The binder covers a mostly helical surface of a Sel1 repeat family protein from Burkholderiales, where aromatic and aliphatic side chains lie among charged ones and a few loops. It is a 73-residue minibinder that meets this surface with its second and third helices.

Target sequence: MLLSSGMEDEAIKMTRKAAIRGSLAAQVRLARFGEAAGISHEESDRIVDQAEVEIHEDDATAHWALWGAYDLLLGSCEYEERSRRCLAHLEAFARITGDPQAVFAVGVNYAYGRIGVESSIEQAVDWFYCAAALGHPEAMRAIRKVRNA

Starting binder: MNEETKELLKKIVEKIRENADGINMEELVKEIRKDMRKLAMSIGSFSDYQEVRKEIDKAFKEFKAKLEERKKK

Computed backbone of the complex, before any changes:
Amino acid sequence: MLLSSGMEDEAIKMTRKAAIRGSLAAQVRLARFGEAAGISHEESDRIVDQAEVEIHEDDATAHWALWGAYDLLLGSCEYEERSRRCLAHLEAFARITGDPQAVFAVGVNYAYGRIGVESSIEQAVDWFYCAAALGHPEAMRAIRKVRNA
Amino acid sequence: MNEETKELLKKIVEKIRENADGINMEELVKEIRKDMRKLAMSIGSFSDYQEVRKEIDKAFKEFKAKLEERKKK
Repeated sequence: MLLSSGMEDEAIKMTRKAAIRGSLAAQVRLARFGEAAGISHEESDRIVDQAEVEIHEDDATAHWALWGAYDLLLGSCEYEERSRRCLAHLEAFARITGDPQAVFAVGVNYAYGRIGVESSIEQAVDWFYCAAALGHPEAMRAIRKVRNA
Repeated sequence: MNEETKELLKKIVEKIRENADGINMEELVKEIRKDMRKLAMSIGSFSDYQEVRKEIDKAFKEFKAKLEERKKK
């Protein structure tokens, strides 16, 4: 998710239009822009909190947006819960879309663990095999790395 | 990984480590939020993102471990 220098205002404008039309993903993306979009930290947290309640389990773009929001430490929950939700939304996105890079990223998270989610070599290997089957170029090397550590 | 991302990552990790004796987790989050946003905007690839995330999580794990040890005394 790269933003080119000089295009941020246009990205915010388009995101605001989509958010007004009801896109949950766009509302969360707007909260991630924060003060650049005229949104305080407190309002960003409220937007993320509401999106967590409202999200439909099949809304892949909202899962992706929430993954990014929790990665930026938004939301009013404690860090451990943010960390768990971050991975849970990435997993949901990966399961819905089959995106090889997202599937691989879930595997990486289980390989080293994160606060609130204990590492699991077994789960990491399972996710990496899925990523390999989907064509991810680093997945087999990642399996060898975690088994030899 | 470009130089801006490396410098921001280093700054954030140093803040996490420097604050391990003085503040709680949510105070730390407030201290680094601005830099986290800048860091996220500087990242040029998903591979770089994964490396950045690993380093930040490692620093948070260390912070939490030190915080828990302080509470046991």

All structures and binding effects here come from computer prediction, not laboratory measurement. Each trial makes one swap in the template, meaning the best design so far.

## Trial 1: A40L

Q: Binder A40, on helix 2, only grazes target L72. Which is predicted to bind more strongly, A40L or the template?

A: Neither; they look equivalent. Leucine packs against target D71 and L72, but binder Q50 loses contact with target F104, so the changes may cancel. The template stays.

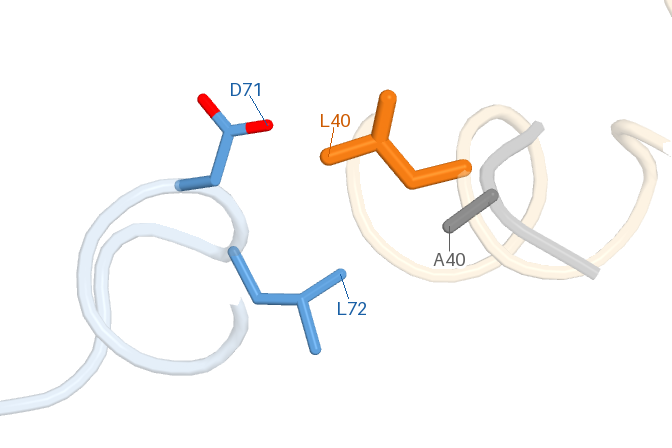
A40L beside target D71 and L72, with the old side chain gray, the new one orange and target residues blue. Throughout, dashed lines are the polar contacts of just the one model drawn; a bond that most other predictions lack is treated as absent in the text.

## Trial 2: F46H

Q: Binder F46, on helix 3, rests against target W67, Q101 and A105. What verdict does F46H get?

A: Unfavourable; predicted binding goes down, and F46 stays. Histidine keeps only Q101, probably because its smaller, more polar ring suits this largely nonpolar patch less well.

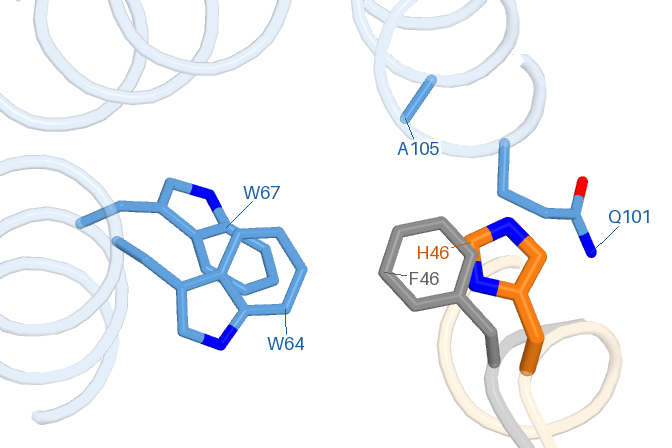
F46H with target W64, W67, Q101 and A105.

## Trial 3: F60M

Q: Binder F60, on helix 3, leans on target Y79. Does F60M make the binder less sticky?

A: No, it is predicted to be stickier, and F60M enters the template. Methionine still packs on Y79, and binder E26 gains contact with target E78. A flexible side chain may settle against the tyrosine more easily than a rigid ring.

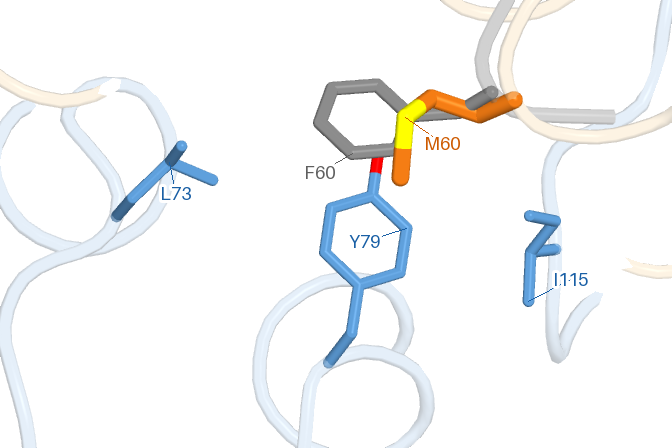
F60M with target L73, Y79 and I115.

## Trial 4: R37I

Q: Binder R37, on helix 2, hydrogen-bonds to the backbone of target R32 and F33. How well does the design bind after R37I?

A: Less well than before, in the prediction, so R37 stays. Isoleucine merely brushes target R32 and L72. Its side chain cannot donate hydrogen bonds, which likely explains the drop.

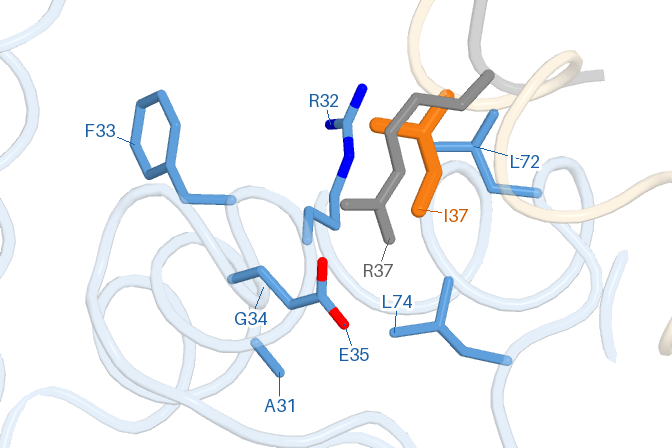
R37I with target R32, F33 and L72.

## Trial 5: E26V

Q: Binder E26, on helix 2, touches target E78, hydrogen-bonds to the Y79 backbone and forms a salt bridge with R82. How does E26V rank against the template?

A: The template is predicted to bind far more strongly and is kept. Valine makes no lasting target contact. Short and uncharged, it apparently cannot replace the carboxylate's polar links.

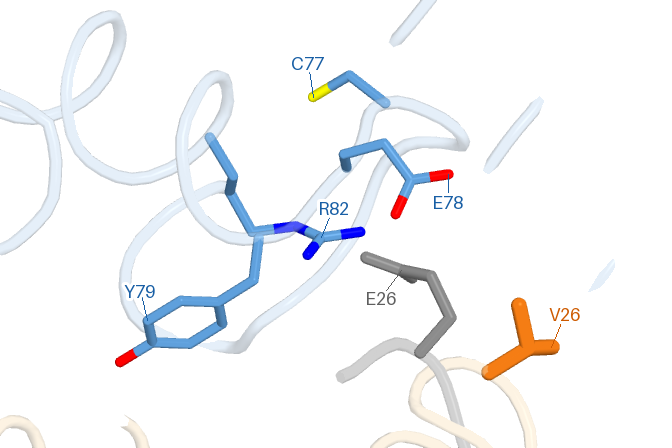
E26V with target E78, Y79 and R82.

## Trial 6: R37F

Q: Binder R37 still reaches the backbone of target R32 and F33. What is the verdict on R37F?

A: Strongly unfavourable; predicted binding falls steeply, and the swap is dropped. The ring packs against target R32, L72 and L74, yet that seems a poor trade for arginine's hydrogen bonds.

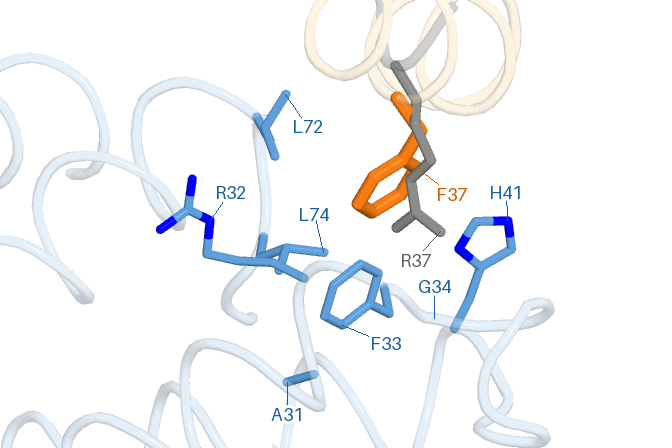
R37F with target R32, F33, L72 and L74.

## Trial 7: K54V

Q: Binder K54, on helix 3, lies against target Y112. Is the binder less sticky with K54V?

A: No, it is modelled as stickier, so K54V is carried forward. Valine keeps the Y112 contact, and binder Q50 now also touches target A105. A compact nonpolar group plausibly covers the tyrosine without the cost of confining a long, charged chain.

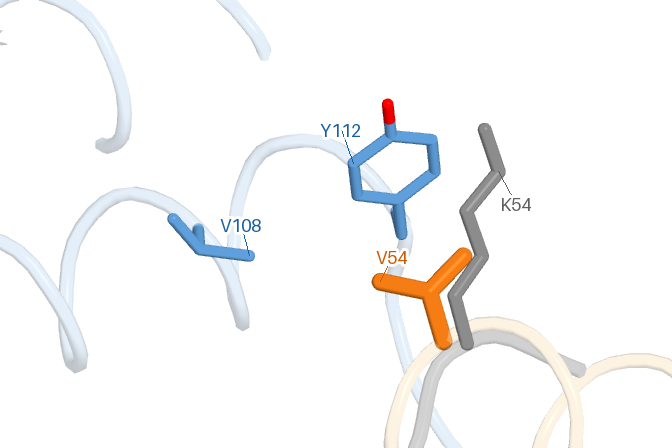
K54V with target V108 and Y112.

## Trial 8: A40S

Q: Binder A40 lightly touches target M1 and L72. How does the design fare after A40S?

A: It is expected to bind about as well as before, so the template stands. Serine also just skims L72, suggesting that little depends on this small side chain's polarity.

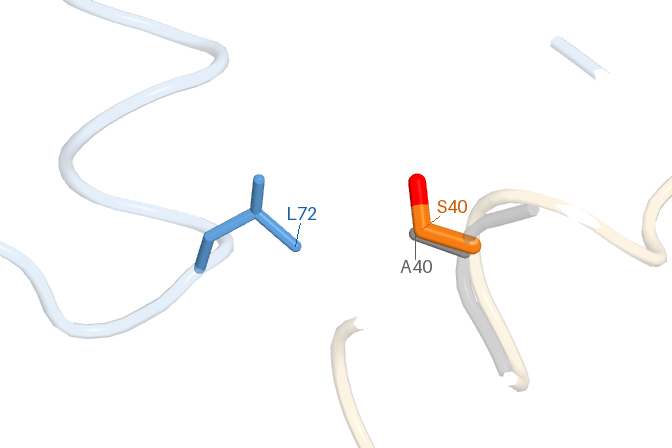
A40S beside target L72.

## Trial 9: M36F

Q: Binder M36, on helix 2, makes glancing contact with target D71, L72 and L73. Which binds more strongly, M36F or the template?

A: The template, by a wide predicted margin, so M36 remains. Phenylalanine packs on L73, while binder Q50 shifts from target F104 to V108. The ring may be too bulky here, though the contacts hardly explain so large a loss.

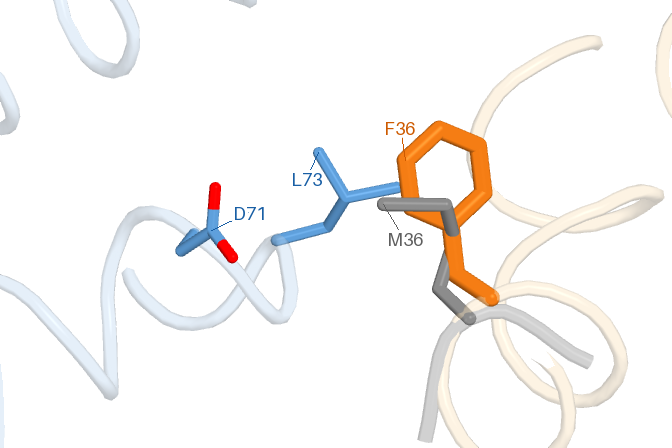
M36F with target D71 and L73.

## Trial 10: D57N

Q: Binder D57, on helix 3, now only skirts target Y79, G113 and R114. What verdict does D57N earn?

A: Neutral; predicted binding is flat, and D57 stays. Asparagine makes the same faint contacts and also brushes target N109. The negative charge seems to contribute little, even near R114.

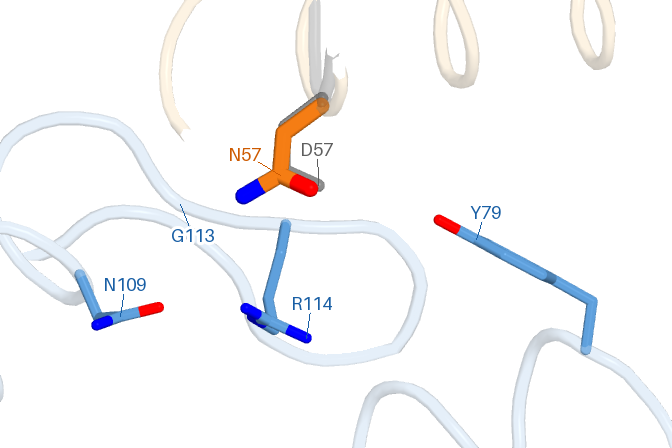
D57N with target Y79, N109, G113 and R114.

## Trial 11: R37L

Q: Binder R37 hydrogen-bonds to the backbone at target R32 and F33, and also packs on F33. Does R37L reduce stickiness?

A: Yes, the binder is predicted to be much less sticky, and arginine is retained. Leucine packs on target L72 instead. Like isoleucine and phenylalanine, it gives up the backbone hydrogen bonds and the positive charge, the likely common cause.

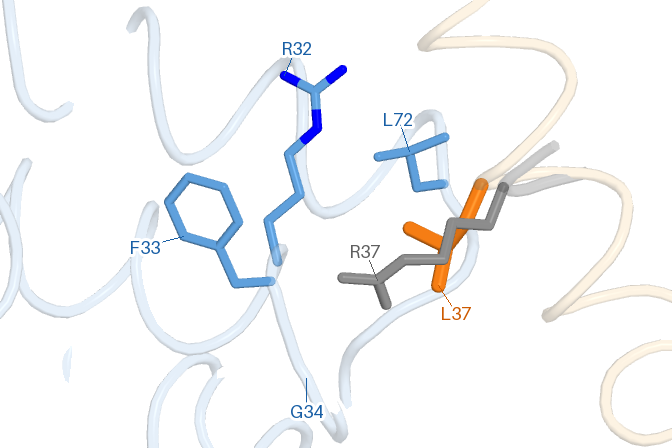
R37L with target R32, F33 and L72.

## Trial 12: F46D

Q: Binder F46 nestles against target W64, W67, Q101 and A105. How well does the F46D variant bind?

A: Less well, by prediction, so the template is unchanged. Aspartate holds only Q101, and nearby binder Y49 and Q50 lose packing on target D71 and F104, respectively. As with histidine, a polar group seems unable to replace the hydrophobic ring.

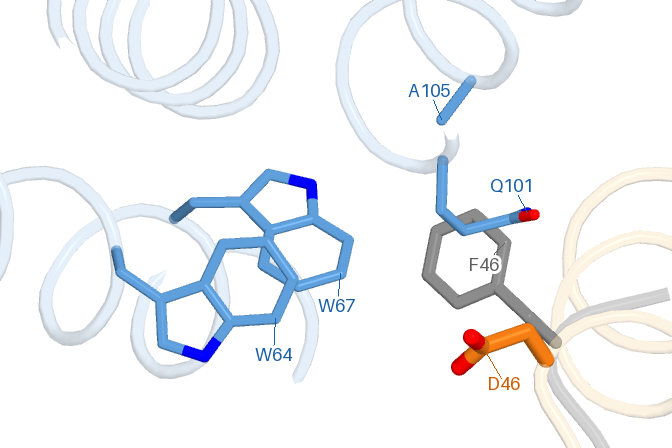
F46D with target W64, W67, Q101 and A105.

## Trial 13: A40P

Q: Binder A40 sits just within reach of target M1 and L72. Where does A40P rank against the template?

A: The template has the stronger predicted binding and is kept. Proline makes no stable target contact. Since leucine and serine are tolerated, the likely problem is helix 2 itself: proline lacks the backbone NH that a helix uses for hydrogen bonding.

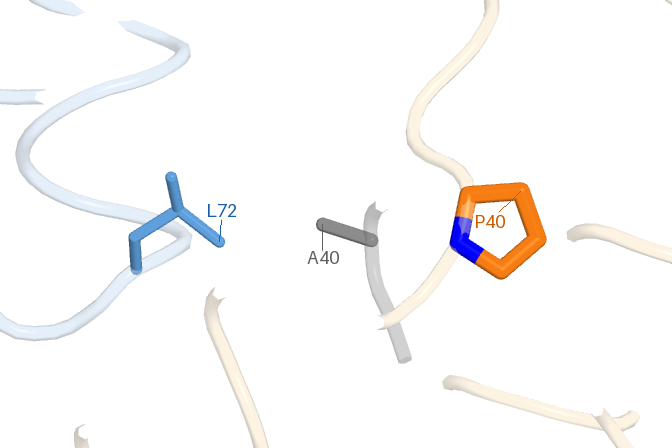
A40P beside target L72.

## Trial 14: M41E

Q: Binder M41, on helix 2, has only a fleeting contact with target M1. What is the verdict on M41E?

A: Neutral; computed binding holds level, and M41 stays. Glutamate lands near the like charge of target E8, but this position may be too peripheral for the repulsion to matter.

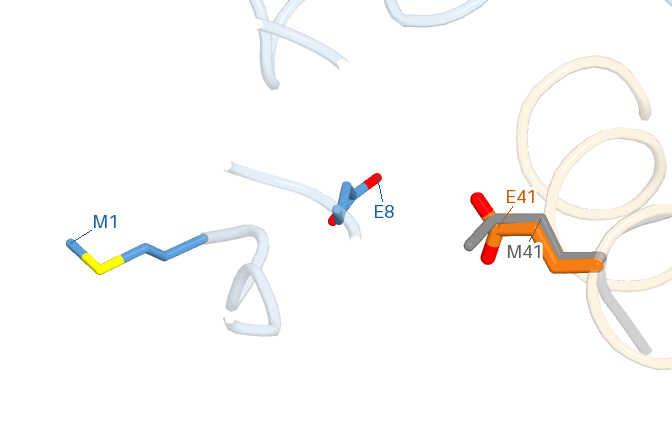
M41E with target M1 and E8.

## Trial 15: Q50L

Q: Binder Q50, on helix 3, packs against target F104 and A105. Does the binder lose stickiness with Q50L?

A: No, predicted stickiness rises, and Q50L joins the template. Leucine touches the same residues, so the gain probably comes from replacing a polar amide with hydrocarbon on a nonpolar surface. Binder R53 loses its hydrogen bond to target Y79, but that also happens in neutral and unfavourable trials and says little.

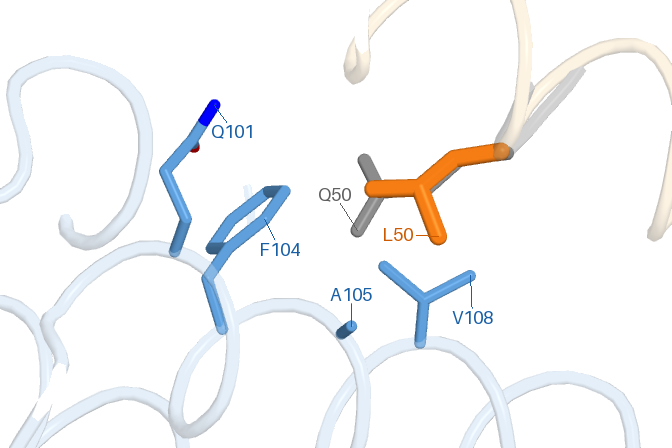
Q50L with target Q101, F104, A105 and V108.

## Trial 16: L50M

Q: Binder L50 now covers target F104 and A105. How well does the design bind after L50M?

A: It is expected to bind less well, so leucine stays. Methionine keeps A105 but trades F104 for target V108. Hydrophobicity alone seems insufficient; leucine's branched shape may fit F104 better.

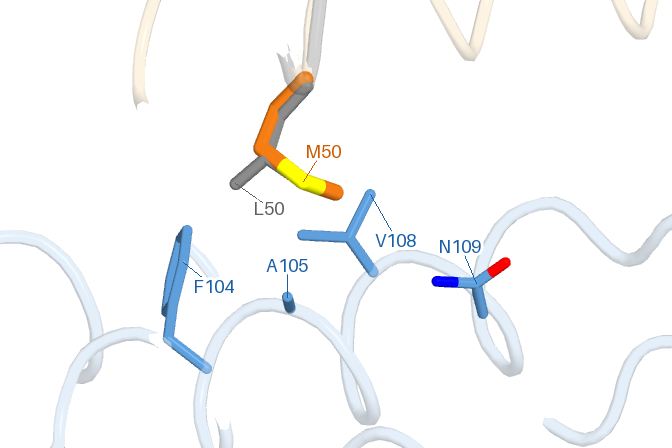
L50M with target F104, A105, V108 and N109.

## Trial 17: E31L

Q: Binder E31, on helix 2, has no consistent contact with the target. Which comes out ahead, E31L or the template?

A: Neither; their predicted binding is about equal, and the template stands. Leucine does not engage the target either, which presumably explains the tie.

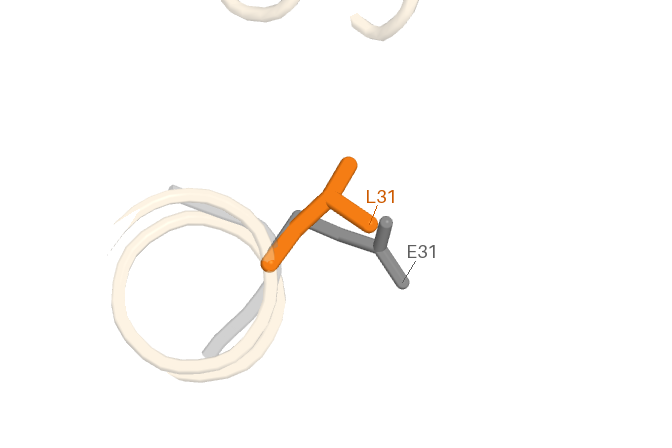
E31L, with no target residue close enough to be drawn.

## What the predictions favor

The best design carries F60M, K54V and Q50L. It is predicted to bind far better than the start, with a confidently modelled interface.

Final binder: MNEETKELLKKIVEKIRENADGINMEELVKEIRKDMRKLAMSIGSFSDYLEVRVEIDKAMKEFKAKLEERKKK

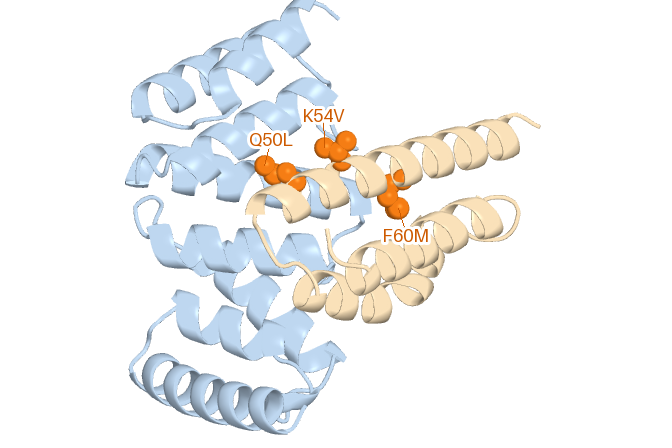
The final complex, with the target pale blue, the binder pale orange and side chains that differ from the start as orange spheres.

On helix 3, the predictions favor well-fitted nonpolar side chains: phenylalanine at 46 against target W67 and A105, leucine at 50 against F104 and A105, valine at 54 against Y112, and methionine at 60 against Y79. On helix 2, they favor polar anchors: glutamate at 26 for target R82 and the Y79 backbone, and arginine at 37 for the backbone around target R32.

Other modelled contacts go untested. These include binder V29 and I32 on target L73, binder Y49 and R53 with target D71, and binder K64 with target E80. Binder positions 31, 40, 41 and 57 each tolerate a swap without predicted gain.

The predictions argue against hydrophobic replacements at binder positions 26 and 37, polar ones at 46, phenylalanine at 36, proline at 40, and methionine in place of leucine at 50.